# Reading a basic, tryptophan-marked surface: mutants of one minibinder

A tryptophan is the landmark of this site: a bulky aromatic side chain on a target loop, in a neighborhood rich in Arg and Lys. The target is a YdhG-like domain-containing protein from Alphaproteobacteria, and the binder is a 90-residue minibinder. In this document, the structures and the binding outcomes alike are computational predictions, not measurements.

Target sequence: MSDVQAYLDALPSVTRDSIDALRSIVKAAGPDLHESIKWNAPSFALDCEDRITLGVERKGGVRAVLHRGSKRVEDHFTFDDPDGLAKWPSPDRGVLIFADASAVNANRQSLKILFTRWLEATH

Starting binder sequence: SLNKKEQKKLKKVAKAAEKFIKKNYPHSKFEVFLVEDLIFIDLYASDDPKSKVPGMPIVISYDQIEEELKGGDYEKFLKKVFEKYEKSNQ

Here is the predicted structure of the unmutated complex.
């Protein structure tokens, strides 16, 4: 049993459905991503650097964090979020928060586009 | 969403976290962000090749603060939070 499957099996079913909804979109956006459990949640790496890290909220919600890994990168990176799906505390850190699986799935196509563009921009 | 009193407490914990990091991880760069009811902490891997501090993206929620910060002991609370993330990254 993989560490990812063990993590999912330990979640309450409602929380698991929500995190699985996000996972399915991320996998569709980046079929070559490596998934592992880091920082108590599924994290997706491109070329050995994490790019999308999920999280579980205490009240059953879920989040996705778009970031450029564990080492600070000094450059003039920019990224456009035209649909305003995330909050951007910095140019290379986007935070998406969803109450449940239904909220995730209501944005499925827009999220797939955003994640695909993110992975392309940070390749 | 947080009322004014709750937002002030979130900001106070975020400020305590900055102080805690400067004391306990003095060779690491970091950033602290407030997003809604969350404190996001990017503790970056140290540039010093002799340092063993890994990168850690830490999240602290207002609900966690309400449940776990007892008696205003910010240092004890933050120590437990950071230790949990260190273990989960190993």
């Amino acid at each position: 049993m993989s560490d990812v499957q063990a993590y999912l099996d330990a979640l309450p079913s409602v929380t698991r459905d929500s995190i699985d909804a996000l996972r399915s979109i991320v996998k569709a956006a980046g079929p070559d991503l490596h998934e592992s459990i880091k920082w108590n949640a599924p994290s997706f790496a491109l070329d050995c650097e994490d790019r999308i890290t999920l999280g579980v909220e205490r009240k059953g919600g879920v989040r996705a964090v778009l970031h450029r890994g564990s080492k600070r990168v000094e450059d003039h990176f920019t990224f456009d979020d035209p649909d305003g799906l995330a909050k951007w505390p910095s140019p290379d850190r986007g935070v998406l928060i969803f109450a449940d699986a239904s909220a995730v799935n209501a944005n499925r196509q827009s999220l797939k586009i955003l994640f695909t563009r993110w992975l392309e921009a940070t390749h | 969403s947080l009322n004014k009193k709750e937002q002030k407490k979130l900001k106070k914990v975020a400020k305590a976290a900055e102080k805690f990091i400067k004391k306990n991880y003095p060779h690491s760069k970091f950033e602290v962000f407030l997003v809604e009811d969350l404190i996001f902490i990017d503790l970056y891997a140290s540039d010093d090749p002799k340092s063993k501090v890994p990168g850690m993206p830490i999240v602290i929620s207002y609900d966690q603060i309400e449940e776990e910060l007892k008696g205003g002991d910010y240092e004890k609370f933050l120590k437990k939070v950071f230790e949990k993330y260190e273990k989960s990254n190993q």

The landmark is target Trp39. In the starting model, binder Pro57, Tyr85 and Asn89 pack against it. Binder Glu67 and Glu68 form salt bridges with target Arg58, Glu31 pairs with Arg72, and Asp42 pairs with Arg93. Each mutant below is built on the working design, the best sequence so far, and compared with it.

## 1. Positions 35, 44 and 64

Q: Val35 to Phe, Tyr44 to Phe and Gln64 to Lys are made together. Strand residue Val35 packs on target Lys87 and Val95, loop residue Tyr44 on Lys71 and Arg72, and helix residue Gln64 on Arg58. How does the mutant compare?

A: It ranks worse, so the starting sequence remains the working design. Phe35 keeps Lys87 but loses Val95, Phe44 keeps both its neighbors, and Lys64 has no lasting contact. Lys64 probably suits this spot poorly, since it brings positive charge towards Arg58, but the three mutations are not separated.

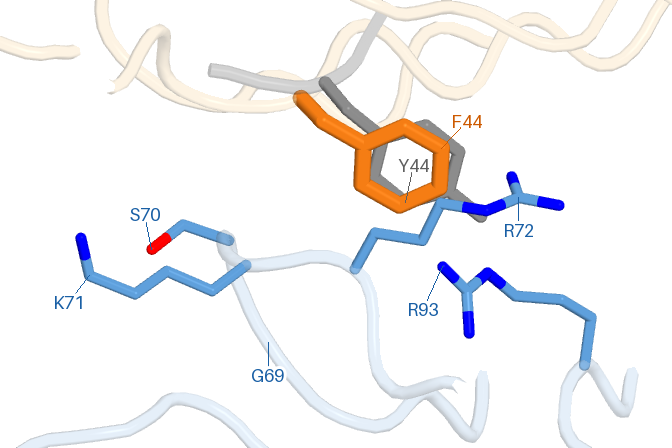
Close-up of Tyr44 to Phe near target Gly69, Ser70, Lys71, Arg72 and Arg93, with the old side chain gray, the new one orange and the target blue. These views use one predicted model apiece and draw its polar contacts as dashes; the text goes by what most predictions agree on, which may be fewer bonds.

## 2. Positions 40 and 61

Q: Phe40 to Leu and Ser61 to Glu both fall on strands. Phe40 packs on target Arg63 and Val95, while Ser61 only grazes Arg58. What does the pair do?

A: The mutant is expected to be a stronger binder and becomes the working design. Glu61 forms a salt bridge with Arg63, and its side chain hydrogen-bonds to the backbone of Arg58. Leu40 makes only light contacts. The new acid probably helps by meeting basic residues, although target Glu57 is also close and the effect of Leu40 is not isolated.

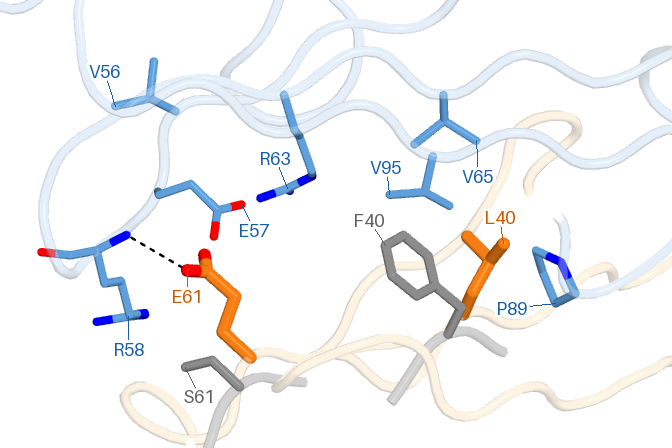
Close-up of Ser61 to Glu and Phe40 to Leu near target Val56, Glu57, Arg58, Arg63, Val65, Pro89 and Val95.

## 3. Positions 43 and 59

Q: Leu43 to Ile and Val59 to Met are strand mutations. Leu43 lies at the edge of contact with target Ser70, and Val59 packs on Arg63. Where does this leave binding?

A: This mutant is predicted to diminish binding, and the working design stands. Met59 still packs on Arg63 and adds Val65, whereas Ile43 has no lasting contact. Elsewhere, Glu31 loses its salt bridge with Arg72. The contacts do not show which change matters most.

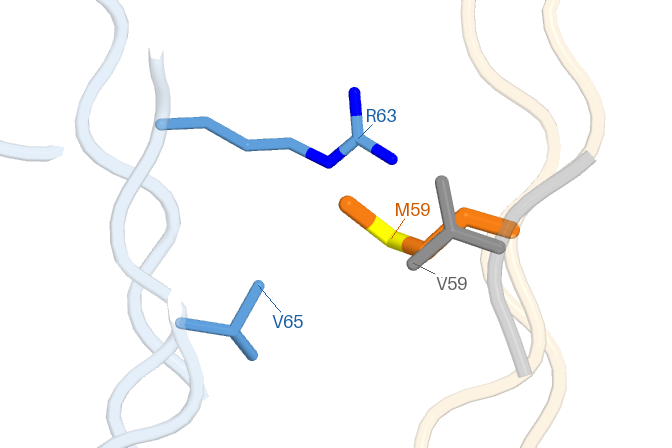
Close-up of Val59 to Met near target Arg63 and Val65.

## 4. Positions 42 and 59

Q: Asp42 to Val is paired with Val59 to Thr. Asp42 packs on target Arg93 and forms a salt bridge with it, and Val59 packs on Arg63. What follows when both change?

A: Almost nothing: the mutant ranks level with the working design, which is kept. Val42 gives up the salt bridge but still packs on Arg93, and Thr59 still packs on Arg63. The retained packing may make up for the lost charge pair.

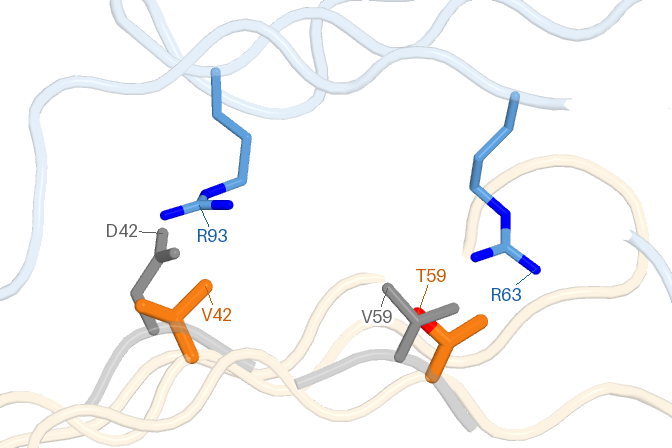
Close-up of Asp42 to Val and Val59 to Thr near target Arg63 and Arg93.

## 5. Position 29

Q: Lys29 to Pro is a single loop mutation. Lys29 packs on target Arg72 despite their like charges, and forms a salt bridge with Glu74. What happens without it?

A: The mutant ranks better and is the new working design. Pro29 touches Arg72 only lightly, but the backbone of neighboring Phe30 now hydrogen-bonds to Arg72. Removing a positive charge from beside Arg72 is a likely reason, even though the pairing with Glu74 goes too.

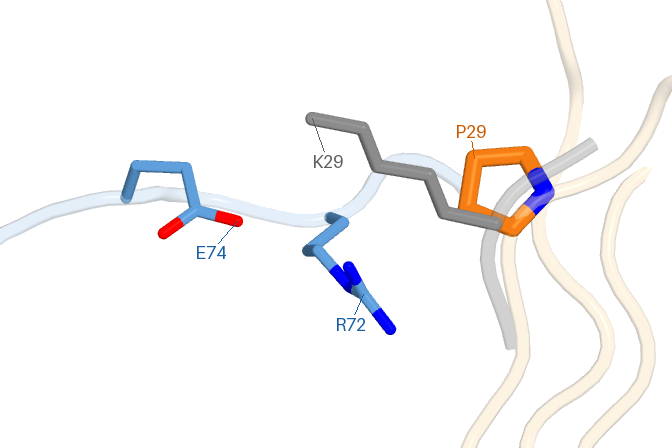
Close-up of Lys29 to Pro near target Arg72 and Glu74.

## 6. Position 42, with Phe

Q: Asp42 to Phe is tested alone. The Asp still packs on target Arg93 and pairs with its charge. Does an aromatic ring change the ranking?

A: Binding is predicted to stay about the same, so Asp42 stays. Phe42 packs on Val65, His67 and Arg93. That wider packing probably offsets the missing salt bridge without exceeding it.

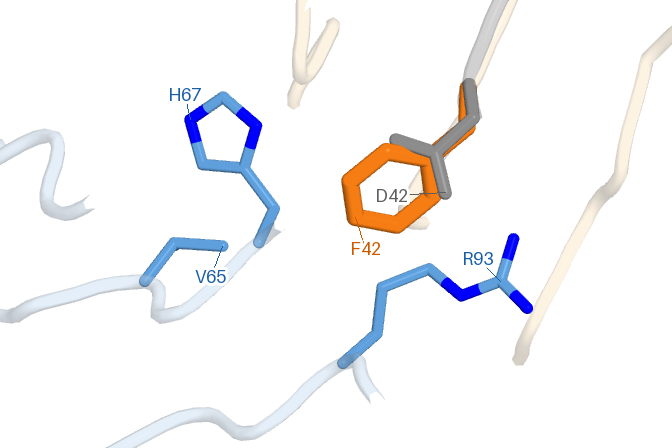
Close-up of Asp42 to Phe near target Val65, His67 and Arg93.

## 7. Positions 55, 57 and 64

Q: Gly55 to Pro, Pro57 to Leu and Gln64 to Thr are combined. Gly55 lightly touches target Trp39 and Ser70, Pro57 packs on Trp39 and His67, and Gln64 packs on Arg58. How does the trio fare?

A: It is expected to be a stronger binder, and all three mutations enter the working design. Pro55 packs on Ser70 and makes a backbone hydrogen bond to Trp39. Leu57 keeps Trp39 and His67 while adding Thr53 and Val65, and Thr64 hydrogen-bonds to Arg58. Leu57's larger nonpolar surface may contribute, but the credit cannot be divided.

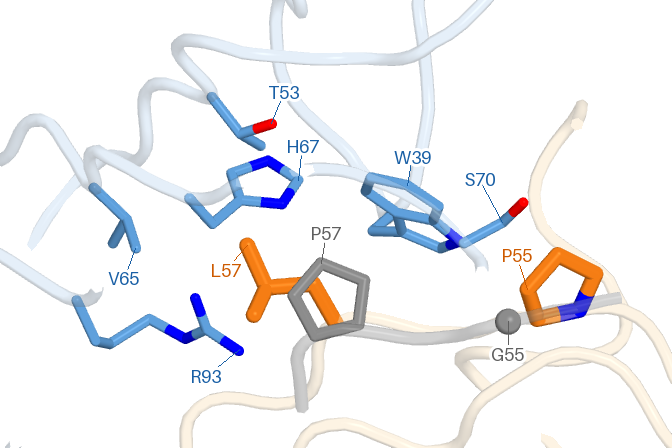
Close-up of Pro57 to Leu and Gly55 to Pro near target Trp39, Thr53, Val65, His67, Ser70 and Arg93.

## 8. Positions 29 and 90

Q: Pro29 to Leu and Gln90 to Lys alter two loop sites. Pro29 has slight contact with target Arg72, and Gln90 with Ile37 and Lys38. Is either site sensitive?

A: Neither appears so, at least in this pairing: the mutant ranks about even, and the working design is unchanged. Leu29 packs on Arg72, but Phe30 loses its backbone hydrogen bond there, and Lys90 makes no lasting contact. Gains and losses may simply cancel.

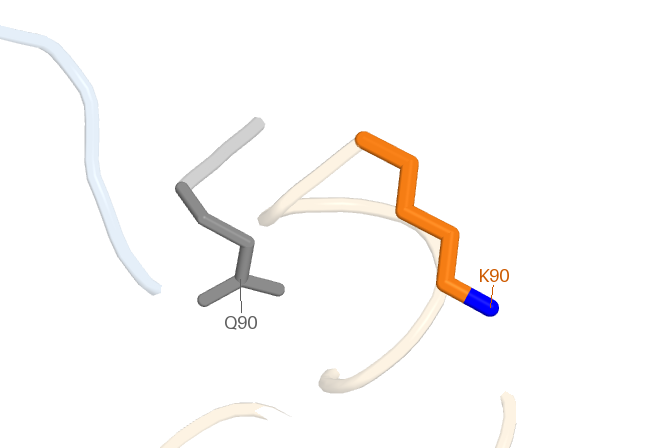
Close-up of Gln90 to Lys, with the old binder laid onto the new pose and no target residue close enough to be drawn.

## 9. Position 42, with Trp

Q: Asp42 to Trp puts the largest aromatic side chain where Asp42 forms a salt bridge with target Arg93. What is the result?

A: The mutant ranks on a par with the working design, which keeps Asp42. Trp42 packs on Val65, His67 and Arg93 and hydrogen-bonds to His67. As with Phe42, the added contacts probably do no more than repay the lost charge pair.

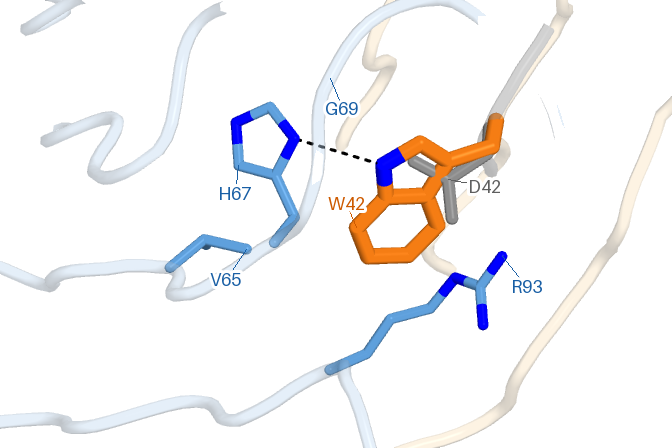
Close-up of Asp42 to Trp near target Val65, His67, Gly69 and Arg93.

## 10. Positions 30 and 40

Q: Phe30 to Glu and Leu40 to Lys add one charge of each sign. The backbone of Phe30 hydrogen-bonds to target Arg72, and Leu40 packs on Val65 and Arg93. How do the charges fare?

A: The mutant is expected to be a weaker binder and is set aside. Glu30 makes no lasting contact, while Lys40 still packs on Val65 but sits near Arg93. Like charges meeting there are a plausible cause, though Glu30 may share the blame.

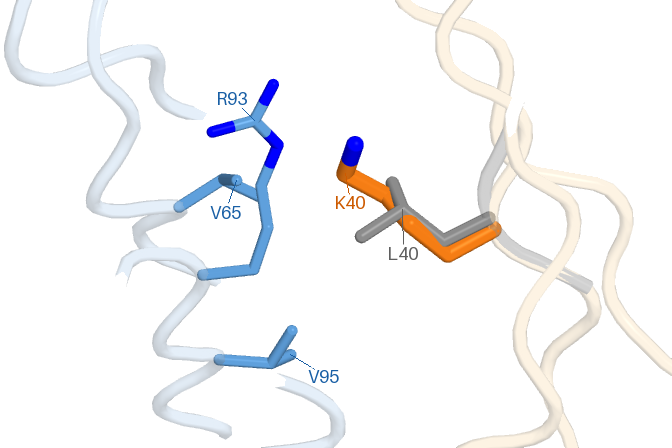
Close-up of Leu40 to Lys near target Val65, Arg93 and Val95.

## 11. Position 67

Q: Glu67 to Asp shortens a helix side chain that forms a salt bridge with target Arg58. Does the length matter?

A: Little, it seems: binding is predicted to hold steady, and Glu67 remains in the working design. Asp67 keeps the salt bridge and also packs on Arg58. The preserved negative charge probably explains the tie.

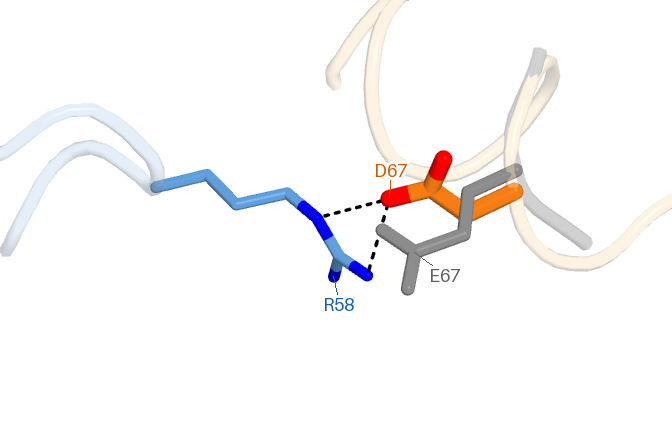
Close-up of Glu67 to Asp near target Arg58.

## 12. Positions 30 and 36

Q: Phe30 to Trp accompanies Glu36 to Lys. Phe30 offers its backbone hydrogen bond to target Arg72. Glu36 packs on Lys87 and Ile97 and forms a salt bridge with Lys87. What does reversing the charge at 36 do in this pair?

A: The mutant ranks about the same, and the working design carries on. Trp30 only brushes Arg72, and Lys36 still packs on Lys87 without the salt bridge or Ile97. The contacts do not explain why this costs so little.

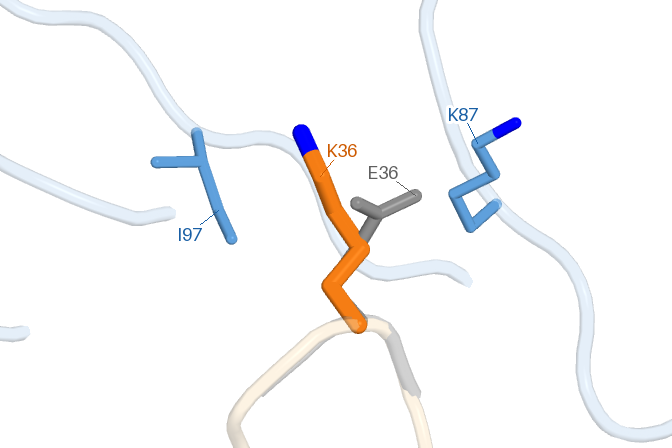
Close-up of Glu36 to Lys near target Lys87 and Ile97.

## 13. Positions 35 and 88

Q: Val35 to Trp and Ser88 to Tyr both add aromatic bulk. Val35 packs on target Lys87, Pro89 and Val95. Ser88 packs on Trp39, and its side chain hydrogen-bonds to the Trp39 backbone. How does the interface respond?

A: Badly: the mutant ranks far worse, and the working design is retained. Trp35 gains Ile97 but loses Pro89, and Tyr88 leaves Trp39 for Asn40. The added bulk may disturb the local fit, but the two mutations are not separated.

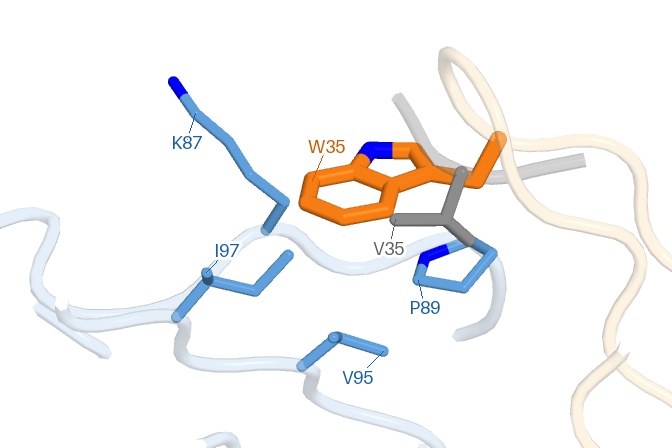
Close-up of Val35 to Trp near target Lys87, Pro89, Val95 and Ile97.

## 14. Positions 35 and 40

Q: Val35 to Ala shrinks one strand residue while Leu40 to Phe enlarges another. Val35 packs on target Lys87, Pro89 and Val95, and Leu40 on Val65 and Arg93. What does the exchange bring?

A: It is predicted to diminish binding by a large margin, so neither mutation is kept. Ala35 barely reaches Val95, while Phe40 packs on Arg63, Val65 and Val95. Ala35 is probably too small to replace Val's packing, though Phe40 could also contribute.

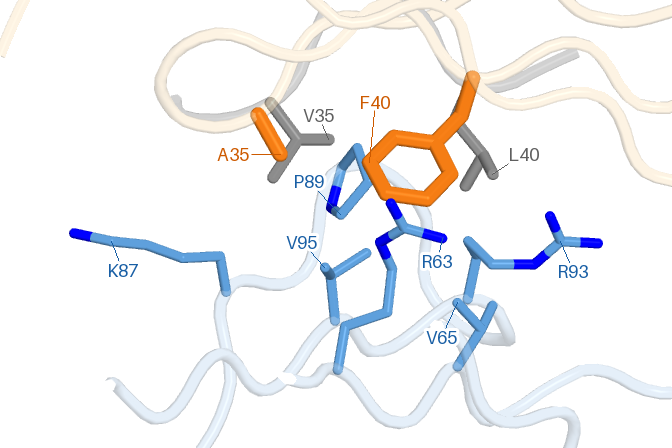
Close-up of Leu40 to Phe and Val35 to Ala near target Arg63, Val65, Lys87, Pro89, Arg93 and Val95.

## 15. Positions 42, 44 and 57

Q: Asp42 to Asn, Tyr44 to Phe and Leu57 to Met come together. Asp42 pairs with target Arg93. Tyr44 packs on Ser70, Lys71 and Arg72 and hydrogen-bonds to Arg93. Leu57 packs on Trp39, Thr53, Val65 and His67. What is the net effect?

A: No clear change: the mutant ranks alongside the working design, which stays. Asn42 packs on Arg93, Phe44 keeps its packing but not its hydrogen bond, and Met57 keeps all four neighbors. The largely preserved packing probably accounts for the tie.

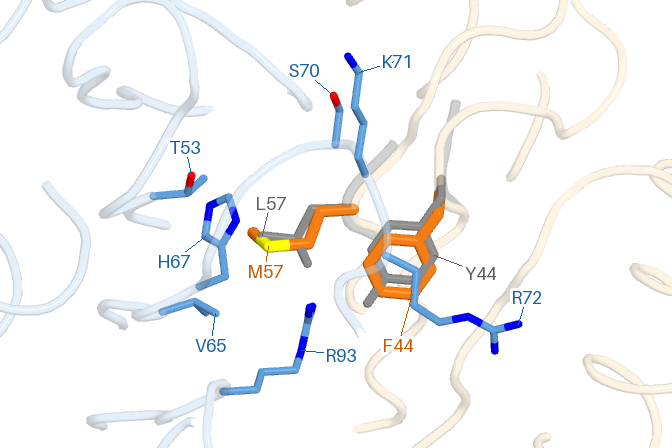
Close-up of Leu57 to Met and Tyr44 to Phe near target Thr53, Val65, His67, Ser70, Lys71, Arg72 and Arg93.

## 16. Positions 30, 36 and 44

Q: Phe30 to Met, Glu36 to Met and Tyr44 to Phe are made at once. At stake are Phe30's backbone hydrogen bond to target Arg72, Glu36's salt bridge with Lys87, and Tyr44's packing on Ser70, Lys71 and Arg72 plus its hydrogen bond to Arg93. How does the mutant rank?

A: Far worse, and the working design holds. The modelled complex is too uncertain for its new contacts to be read, so they cannot explain the drop. No single mutation can be blamed, and Phe44 has already appeared in a mutant that ties.

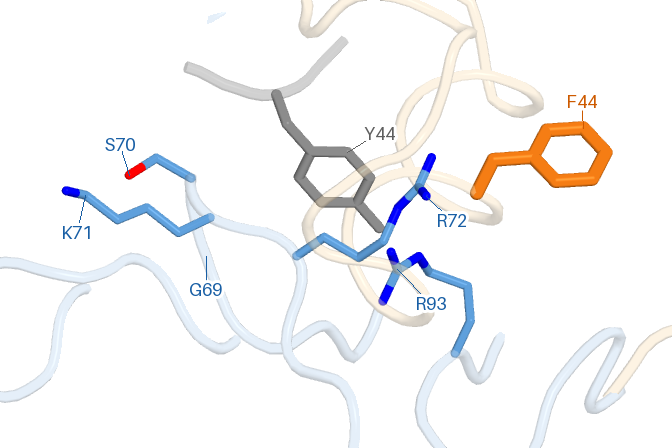
Close-up of Tyr44 to Phe, with the mutant laid onto the earlier design's pose, near target Gly69, Ser70, Lys71, Arg72 and Arg93.

## 17. Positions 44, 61 and 67

Q: Tyr44 to Phe, Glu61 to Tyr and Glu67 to Ile remove a hydroxyl and two acids. Tyr44 hydrogen-bonds to target Arg93, Glu61 forms a salt bridge with Arg63, and Glu67 does so with Arg58. What becomes of binding?

A: The mutant is expected to be a weaker binder, and the working design is unchanged. Phe44 packs on Arg93, Tyr61 packs on and hydrogen-bonds to Arg63, and Ile67 packs on Arg58. Losing two negative charges near arginines is the likeliest reason, though the shares are unknown.

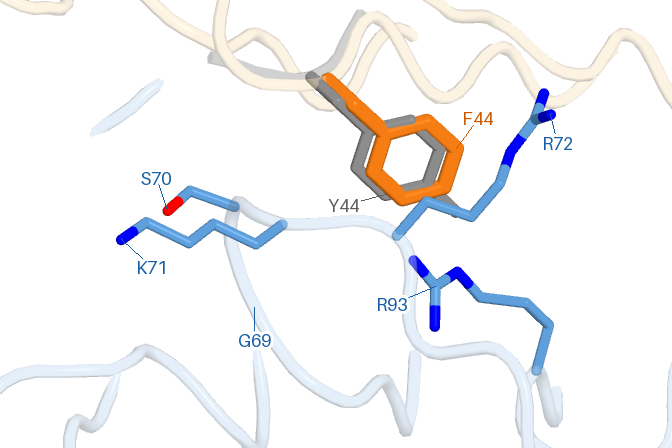
Close-up of Tyr44 to Phe near target Gly69, Ser70, Lys71, Arg72 and Arg93.

## The final design and its lessons

Q: Which sequence finishes best?

A: The mutant from section 7, which also carries Pro29, Leu40 and Glu61, ranks far better than the start.

Final binder sequence: SLNKKEQKKLKKVAKAAEKFIKKNYPHSPFEVFLVEDLILIDLYASDDPKSKVPPMLIVIEYDTIEEELKGGDYEKFLKKVFEKYEKSNQ

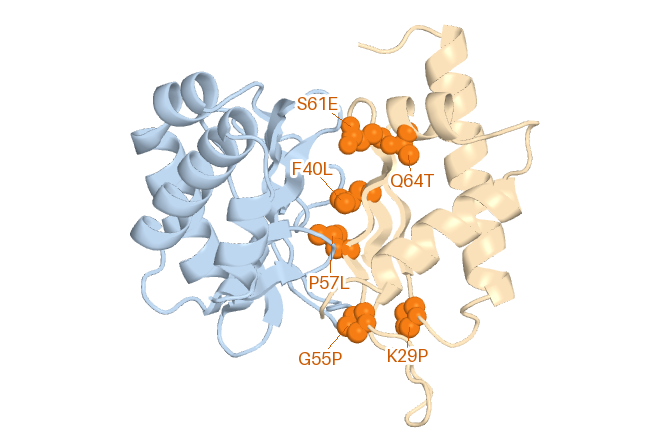
The whole final complex, with the target pale blue, the binder pale orange and the side chains that differ from the start shown as orange spheres.

Q: What does this target want from a binder?

A: The predictions favor acids facing its basic patches. Glu61 meets Arg58 and Arg63, while Glu67 and Glu68 meet Arg58; at 67, Asp serves about as well as Glu. Position 29 does better without Lys.

They also favor fitted nonpolar packing. Leu57 covers Trp39, Thr53, Val65 and His67, and Met appears tolerable there. Val35 looks well sized, since mutants with Ala, Phe or Trp all rank lower, though always with companion mutations. Leu40 appears in the better designs, while Lys or Phe there accompanies losses. Pro55 and Ser88 add hydrogen bonds to Trp39.

Position 42 is permissive: Asp, Asn, Val, Phe and Trp rank about equally, so its salt bridge seems replaceable by packing. Tyr44 is a cautious keep, because Phe never appears in a better mutant but once appears in a tie. The main things to avoid are added positive charge near Arg58, Arg72 or Arg93, and a side chain much smaller or larger than Val at 35. Both cautions rest partly on combined mutations.